The starting design is a 77-residue minibinder modelled against Ribonuclease 3 from Bacillota.

Target: MSEGRGLEKLKATLAAWQVPVEPALLEEAVTHSSYAYEHGTRSNERLEFLGDAVLELVISEKLFKDRAADPEGVLTRLRAALVCESTLAVWAGELALAEAVYLGRGEEAQGGRQRPALLADAVEALLGAVYLSGGLPAARALVERLAAPFWNGIEEIKTDCKTELQERLQQGGEVAIEYRVLTASGPDHARTFTVGLFVDGTERARGTGASKKEAEQEAACRLLQELGAG

Starting design: NEGEEEIEEILEEIQQASKQLEYALSFAKDDKKQGDYKEMREFVKAAIFLLRALVRSIKKLIKLIKKAAKEKKKKKH

Here is the predicted structure of the unmutated complex.
């Protein structure tokens, strides 16, 4: 009963957003593996696999077009922030996907409808289904609608790397953080700055940019990415 | 008329960002209850992005409201 109501709400949302999706593909996209196992049906896992690639492409395409002045390193960082599990789980909330997914009895009892990873996977699976139904234009429409709030804040992602790095490094105590200009090259009206980021006297990252500030932010972003992997 | 349409679009953007912010905070609260502080941090980061988007949209709305008020006052006199 709740599953039928949630799926109808999802269908209504997609229709209102003019996002085409074939009914059979939509049903597959909301079918968690636990349900598929119990009922001998196909799970959403293959659609998730496809949707992951589609999401990466659509976001990369938008960043490339809308951020023409930003270097590749900045684009890579912005994309990573947008296509992470937490972002996708938030999008699942807007789509009311928690009410639409089909879960097996055990998964349901364990609170699977509120699990960010499960919901994020369902968003990717939905994107796969939308792509198969209406091609890249349909997928782009869905992603751009969901990403609009994050897109309005995207400049702040770039600006925050230095602040975030300082907060992370100084959680363990006093740490000396220093940015040094290593080179300034190119013609006067198109200078490229290379900045080294030093932590307690040791160079940990480098960044480049059209200004010292941009190069410092890139260096900070690169070190943050390295630290987040650990 | 065009100004009114632009104001309506910004209000919808603000409502969408506010809705997504509520979900980000709800997930962060759930992560706190489960002791999942690493995941909680990621949702707080998402919330920060959404807050910044809200501030930007609200500033844009204020500008549009001031413009509309000027046009209405000018039209009366």
């Amino acid at each position: 009963m709740s599953e039928g109501r949630g799926l109808e709400k999802l269908k209504a949302t997609l229709a209102a957003w003019q996002v085409p999706v074939e009914p059979a593909l939509l049903e597959e996209a909301v079918t968690h593996s636990s349900y598929a196992y119990e009922h001998g049906t196909r799970s959403n896992e293959r659609l998730e696999f496809l949707g992951d690639a589609v999401l990466e492409l659509v976001i990369s395409e938008k960043l490339f077009k809308d951020r023409a002045a930003d270097p590749e390193g900045v684009l890579t960082r912005l994309r990573a922030a947008l296509v992470c599990e937490s972002t996708l789980a938030v999008w699942a909330g807007e789509l009311a996907l928690a009410e639409a997914v089909y879960l097996g009895r055990g998964e349901e009892a364990q609170g699977g409808r509120q699990r960010p990873a499960l919901l994020a996977d369902a968003v990717e699976a939905l994107l796969g289904a939308v792509y198969l139904s209406g091609g890249l234009p349909a997928a782009r429409a869905l992603v751009e609608r969901l990403a609009a709030p994050f897109w309005n804040g995207i400049e702040e992602i770039k600006t925050d790397c230095k602040t975030e790095l300082q907060e992370r490094l100084q959680q363990g105590g006093e740490v000396a953080i220093e940015y040094r200009v290593l080179t300034a090259s190119g013609p006067d009206h198109a200078r490229t700055f290379t900045v080294g980021l030093f932590v307690d006297g040791t160079e940990r990252a480098r960044g480049t940019g059209a200004s010292k500030k941009e190069a410092e932010q890139e260096a900070a972003c690169r070190l943050l990415q390295e630290l987040g992997a650990g | 008329n065009e100004g009114e349409e632009e104001i309506e679009e910004i209000l919808e953007e603000i409502q969408q960002a506010s809705k997504q912010l509520e979900y980000a905070l709800s997930f962060a609260k759930d992560d706190k209850k489960q002791g999942d502080y690493k995941e909680m941090r990621e949702f707080v980061k998402a919330a920060i992005f959404l807050l910044r988007a809200l501030v930007r949209s609200i500033k844009k709305l204020i500008k549009l409201i001031k413009k509309a008020a000027k046009e209405k006052k000018k039209k009366k006199h």

Two binder helices lie across a mostly helical surface. On the first, Q16 and Q20 hydrogen-bond to the target's E94, and F27 rests on its A89, P116 and L119. On the second, F43 covers the target's V90 and nearby residues, while F49 and L50 meet its F150.

All structures and binding outcomes here come from computer prediction, not laboratory measurement. Each round alters the template, the best design so far, and substitutions always refer to binder residues.

## Round 1

F27→V/A53→L is predicted to diminish binding sharply. No reliable pose emerges. Valine may be too short to fill F27's hydrophobic site, or leucine too large for A53's place against the target's N152.

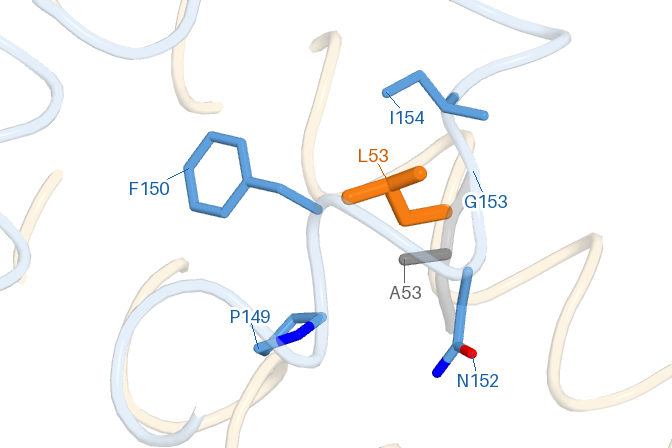
A53→L near target P149, F150 and N152, with the old side chain gray, the new one orange and target residues blue. Dashes in these pictures mark polar contacts in a single prediction; the text goes by what most predictions agree on, which may be fewer bonds.

## Round 2

With Q16→L/L50→D, predicted binding falls steeply. The binder's placement becomes uncertain. Leucine cannot make Q16's hydrogen bonds to the target's E94 and R145 backbone, and aspartate brings charge where L50 touched the target's nonpolar P149 and F150.

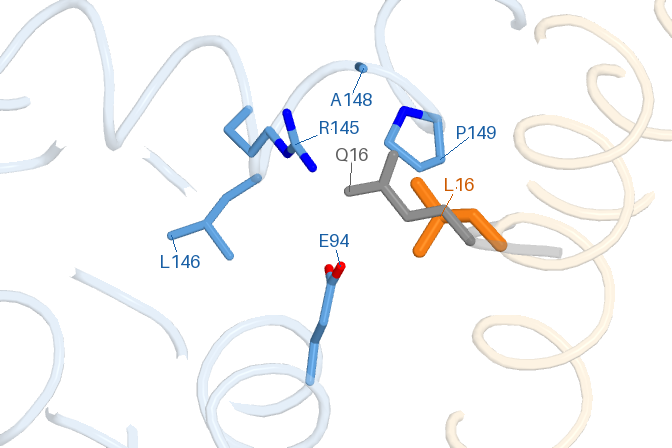
Q16→L overlaid on the earlier pose, near target E94, R145 and P149.

## Round 3

K19→R/R56→K is predicted to boost binding. Where K19 merely leaned on the target's E94, arginine forms a salt bridge. K56 gives up R56's bonds to the target's N152 backbone and E156, pairing with E155 instead. Either change could supply the gain, and both enter the template.

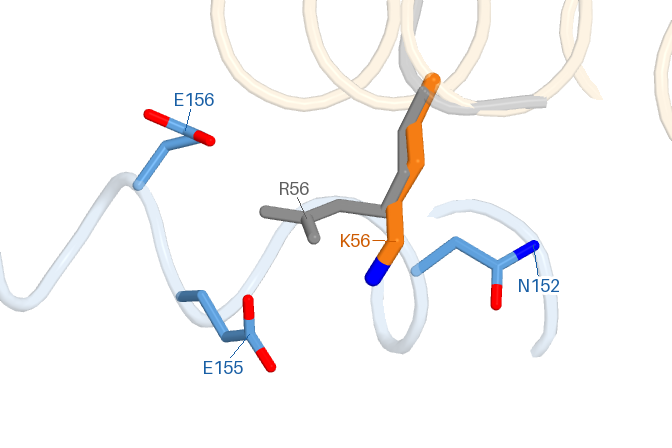
R56→K beside target N152, E155 and E156.

## Round 4

F49→L/K56→L leaves predicted binding about the same. L49 keeps the target's F150 and I157 and trades A81 for I154, while L56 forfeits the salt bridge to its E155. The effects may cancel, or both may be small. The template stays.

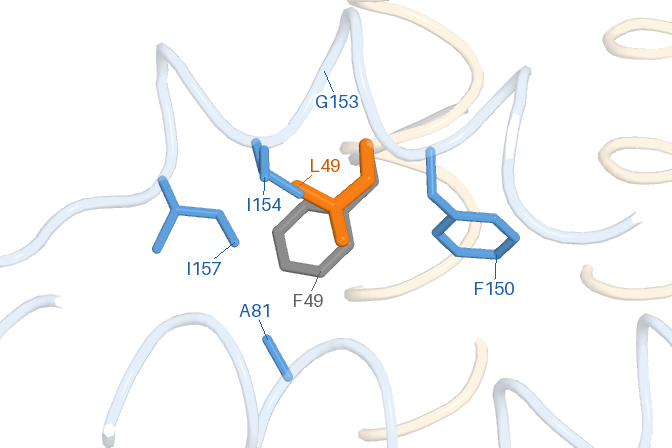
F49→L among target A81, F150, I154 and I157.

## Round 5

A large drop in predicted binding follows A17→Y/R52→N. Tyrosine keeps A17's contact with the target's P149, adds A148 and hydrogen-bonds to N152. However, binder Q20 loses its bond to the target's E94, and position 52 loses its positive charge beside the target's E156. Added contacts need not mean a better fit.

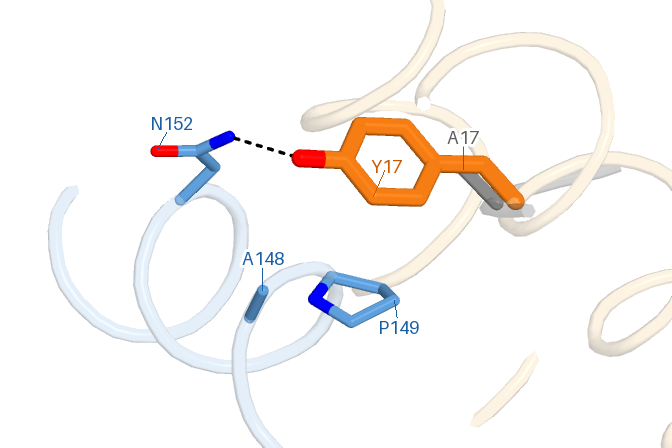
A17→Y near target A148, P149 and N152.

## Round 6

S57→K is predicted to diminish binding. Both side chains only graze the target's N152, but binder K56 swaps its salt bridge with the target's E155 for a hydrogen bond to the N152 backbone. The cost may therefore be indirect.

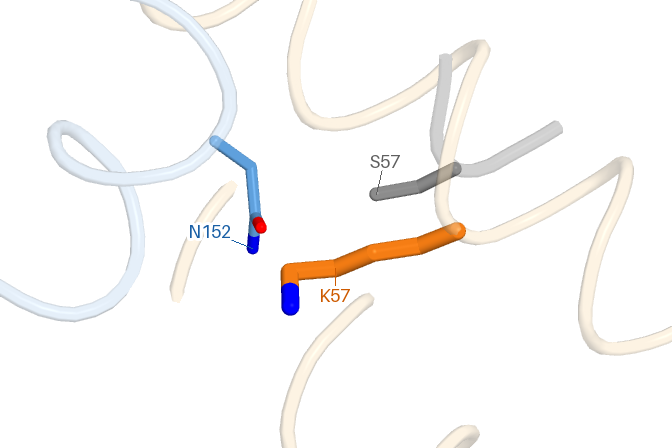
S57→K beside target N152.

## Round 7

For R19→K/F43→H, the prediction is much diminished binding. The salt bridge to the target's E94 disappears. Histidine retains F43's contacts with the target's S86 and P116 but not A89 and V90, suggesting that a smaller, more polar ring covers this patch poorly.

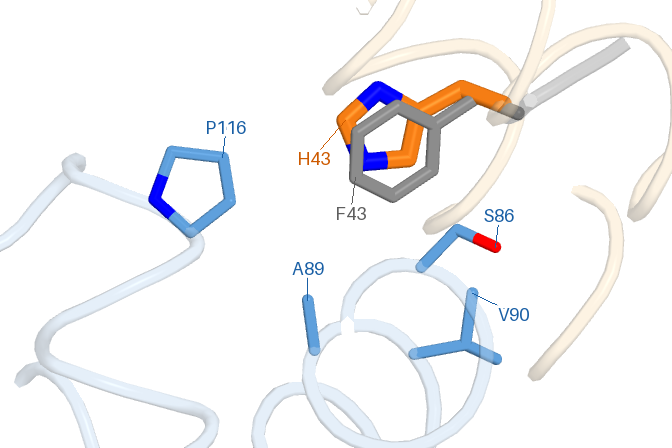
F43→H near target S86, A89, V90 and P116.

## Round 8

F27→L/K56→Y is expected to diminish binding greatly. Of F27's three target partners, leucine reaches only A89. Tyrosine lies against the target's N152 and E155 without K56's charge pairing, and binder Q20 loses its bond to the target's E94.

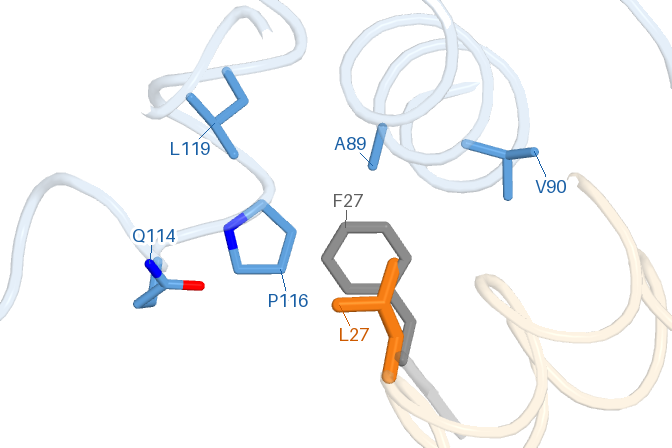
F27→L near target A89, P116 and L119.

## Round 9

On its own, A53→I diminishes predicted binding. Isoleucine adds the target's P149 and F150 to alanine's contact with N152, yet binder F49 parts from F150, and binder Q20 loses its bond to E94. The extra bulk plausibly pushes better contacts apart.

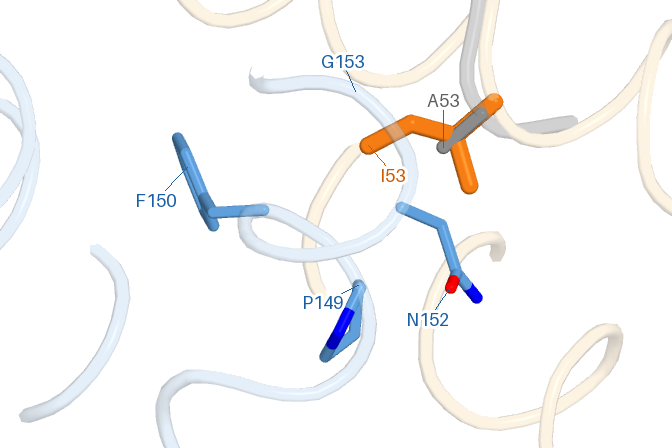
A53→I beside target P149, F150 and N152.

## Round 10

Y23→M/F27→Y is predicted to diminish binding substantially. Methionine loses Y23's contact with the target's V90 and its hydrogen bond to the G93 backbone. Y27 no longer touches the target's L119, perhaps because its hydroxyl suits that nonpolar spot poorly.

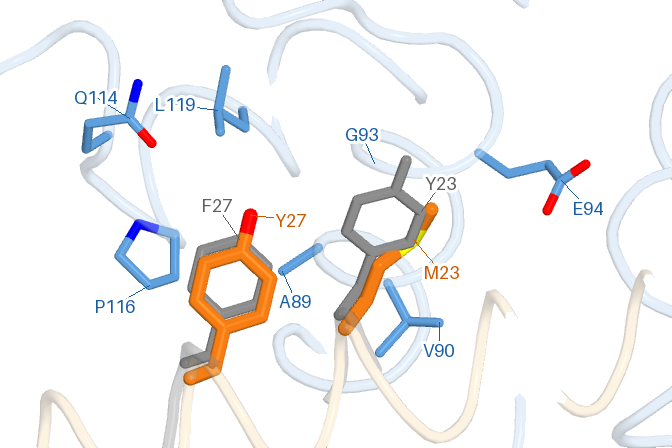
Y23→M/F27→Y near target V90, G93, P116 and L119.

## Round 11

Predicted binding drops heavily with R19→E/A53→L. The model finds no dependable arrangement. Glutamate would repel the target's E94, formerly R19's partner, and leucine again enlarges position 53 beside the target's N152.

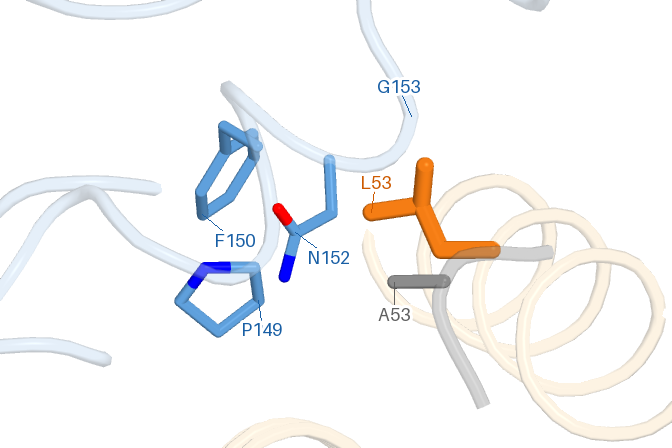
A53→L near target P149, F150, N152 and G153.

## Round 12

A24→W/A53→Q is predicted to diminish binding severely. Without a trustworthy pose, crowding is only an inference: both alanines become much larger, one just touching the target's V90 and the other set against its N152.

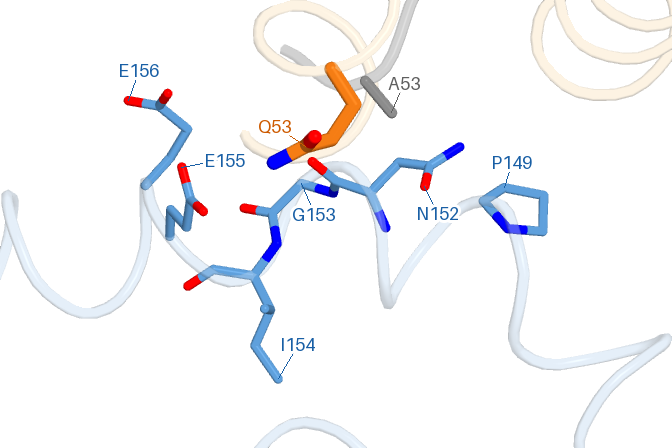
A53→Q overlaid on the earlier pose, near target P149, N152 and G153.

## Round 13

Under F27→Q/L50→F, modelled binding diminishes. The binder shifts position. Polar Q27 gives up F27's hydrophobic packing and only skims the target's Q114 and P116, while position 50 moves from the target's P149 and F150 to V90. New salt bridges elsewhere apparently do not compensate.

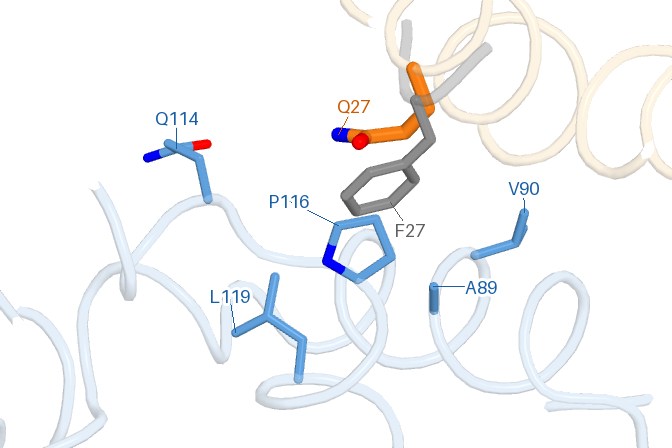
F27→Q near target A89, Q114, P116 and L119.

## Round 14

E13→L/Y23→R brings a steep predicted loss of binding. No convincing complex forms. Leucine cannot keep E13's hydrogen bond to the target's N152, and arginine may be ill suited to Y23's place over the target's V90.

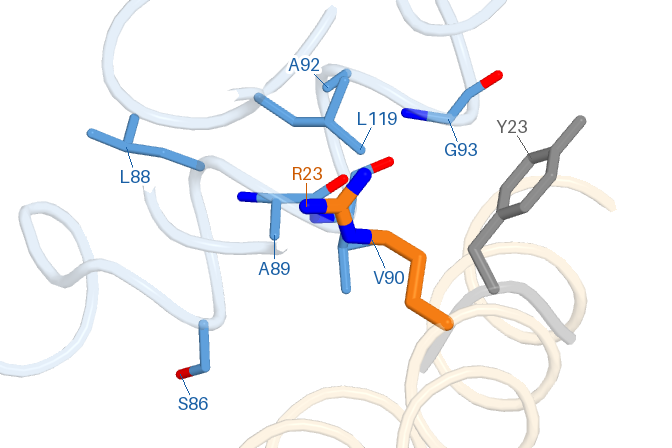
Y23→R overlaid on the earlier pose, near target A89, V90 and G93.

## Round 15

E42→P/F43→N is predicted to diminish binding by a wide margin. Position 42 hardly meets the target before or after, though proline can disrupt a helix. Asparagine only brushes the target's S86, abandoning F43's hold on A89, V90 and P116.

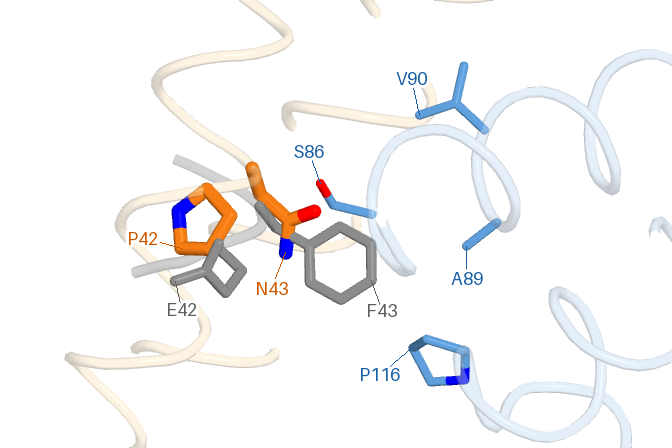
E42→P/F43→N near target S86, A89, V90 and P116.

## Round 16

With A24→M/F43→H, expected binding is greatly diminished. The pose is too uncertain to read. Methionine may crowd the target's V90, and histidine again removes the phenyl ring that covered it.

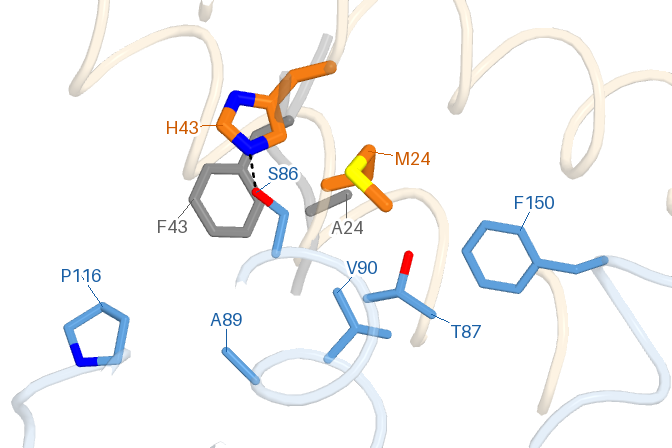
A24→M/F43→H near target S86, A89, V90 and P116.

## Round 17

F49→I is predicted to boost binding. Isoleucine keeps the target's F150 and exchanges A81 and I157 for G153 and I154. A compact aliphatic side chain seems to nestle better against this stretch of target helix, and leucine also reached I154 in round 4. I49 joins the template.

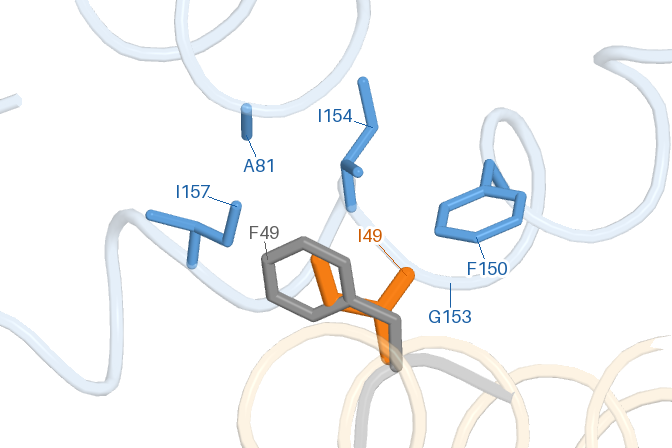
F49→I among target F150, G153, I154 and I157.

## Round 18

Y23→T/D31→F gives a predicted boost in binding. Threonine keeps only the target's V90, releasing G93 and E94, and binder Q16 loses its bond to E94. F31 reaches the target's P116, whereas aspartate had no lasting contact. Aromatic packing on proline could outweigh the losses, but neither substitution is tested alone. Both are kept.

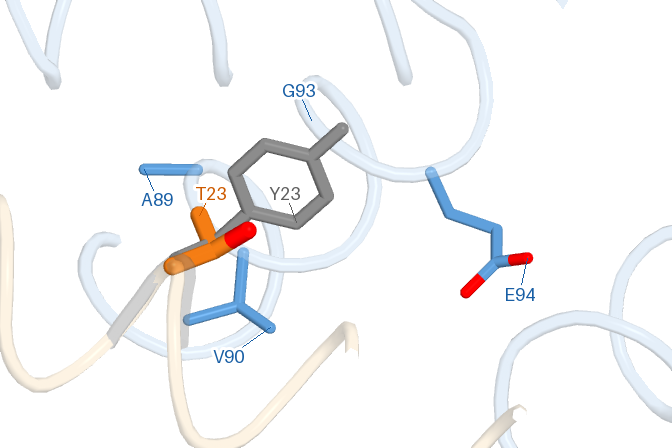
Y23→T near target A89, V90, G93 and E94.

## What the target favors

The best design carries K19→R/Y23→T/D31→F/F49→I/R56→K. It has a confidently modelled interface and is predicted to bind far better than the start.

Final design: NEGEEEIEEILEEIQQASRQLETALSFAKDFKKQGDYKEMREFVKAAIILLRALVKSIKKLIKLIKKAAKEKKKKKH

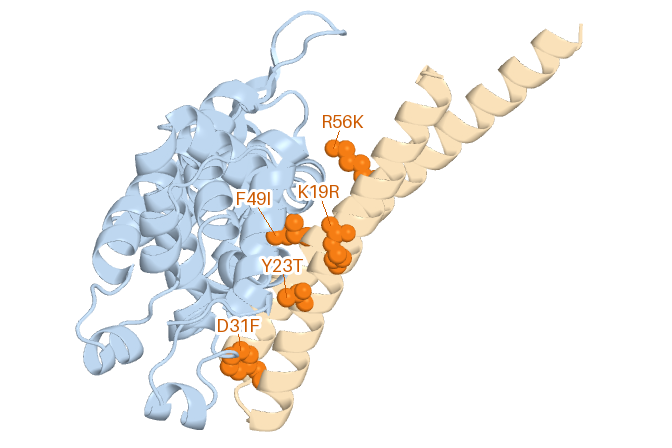
The final complex, with the target pale blue, the binder pale orange and side chains changed from the start as orange spheres.

The predictions favor hydrophobic cover on two patches. Binder F27, F31 and F43 share the target's A89, V90 and P116, with T23 beside V90. Binder I49 and L50 meet the target's F150, and isoleucine outperforms phenylalanine at 49.

Polar partners complete the interface. Binder R19 and Q20 engage the target's E94, Q16 and Q20 bond to its backbone at R145 and L146, and K56 pairs with its E155, though that charge may be dispensable. Every variant recorded as losing Q20's bond to E94 fares worse.

The predictions argue against enlarging binder A53. With less certainty, because these changes came in pairs, they disfavor bulk at 17 and 24, replacing F27 or F43, and acidic side chains at 19 or 50.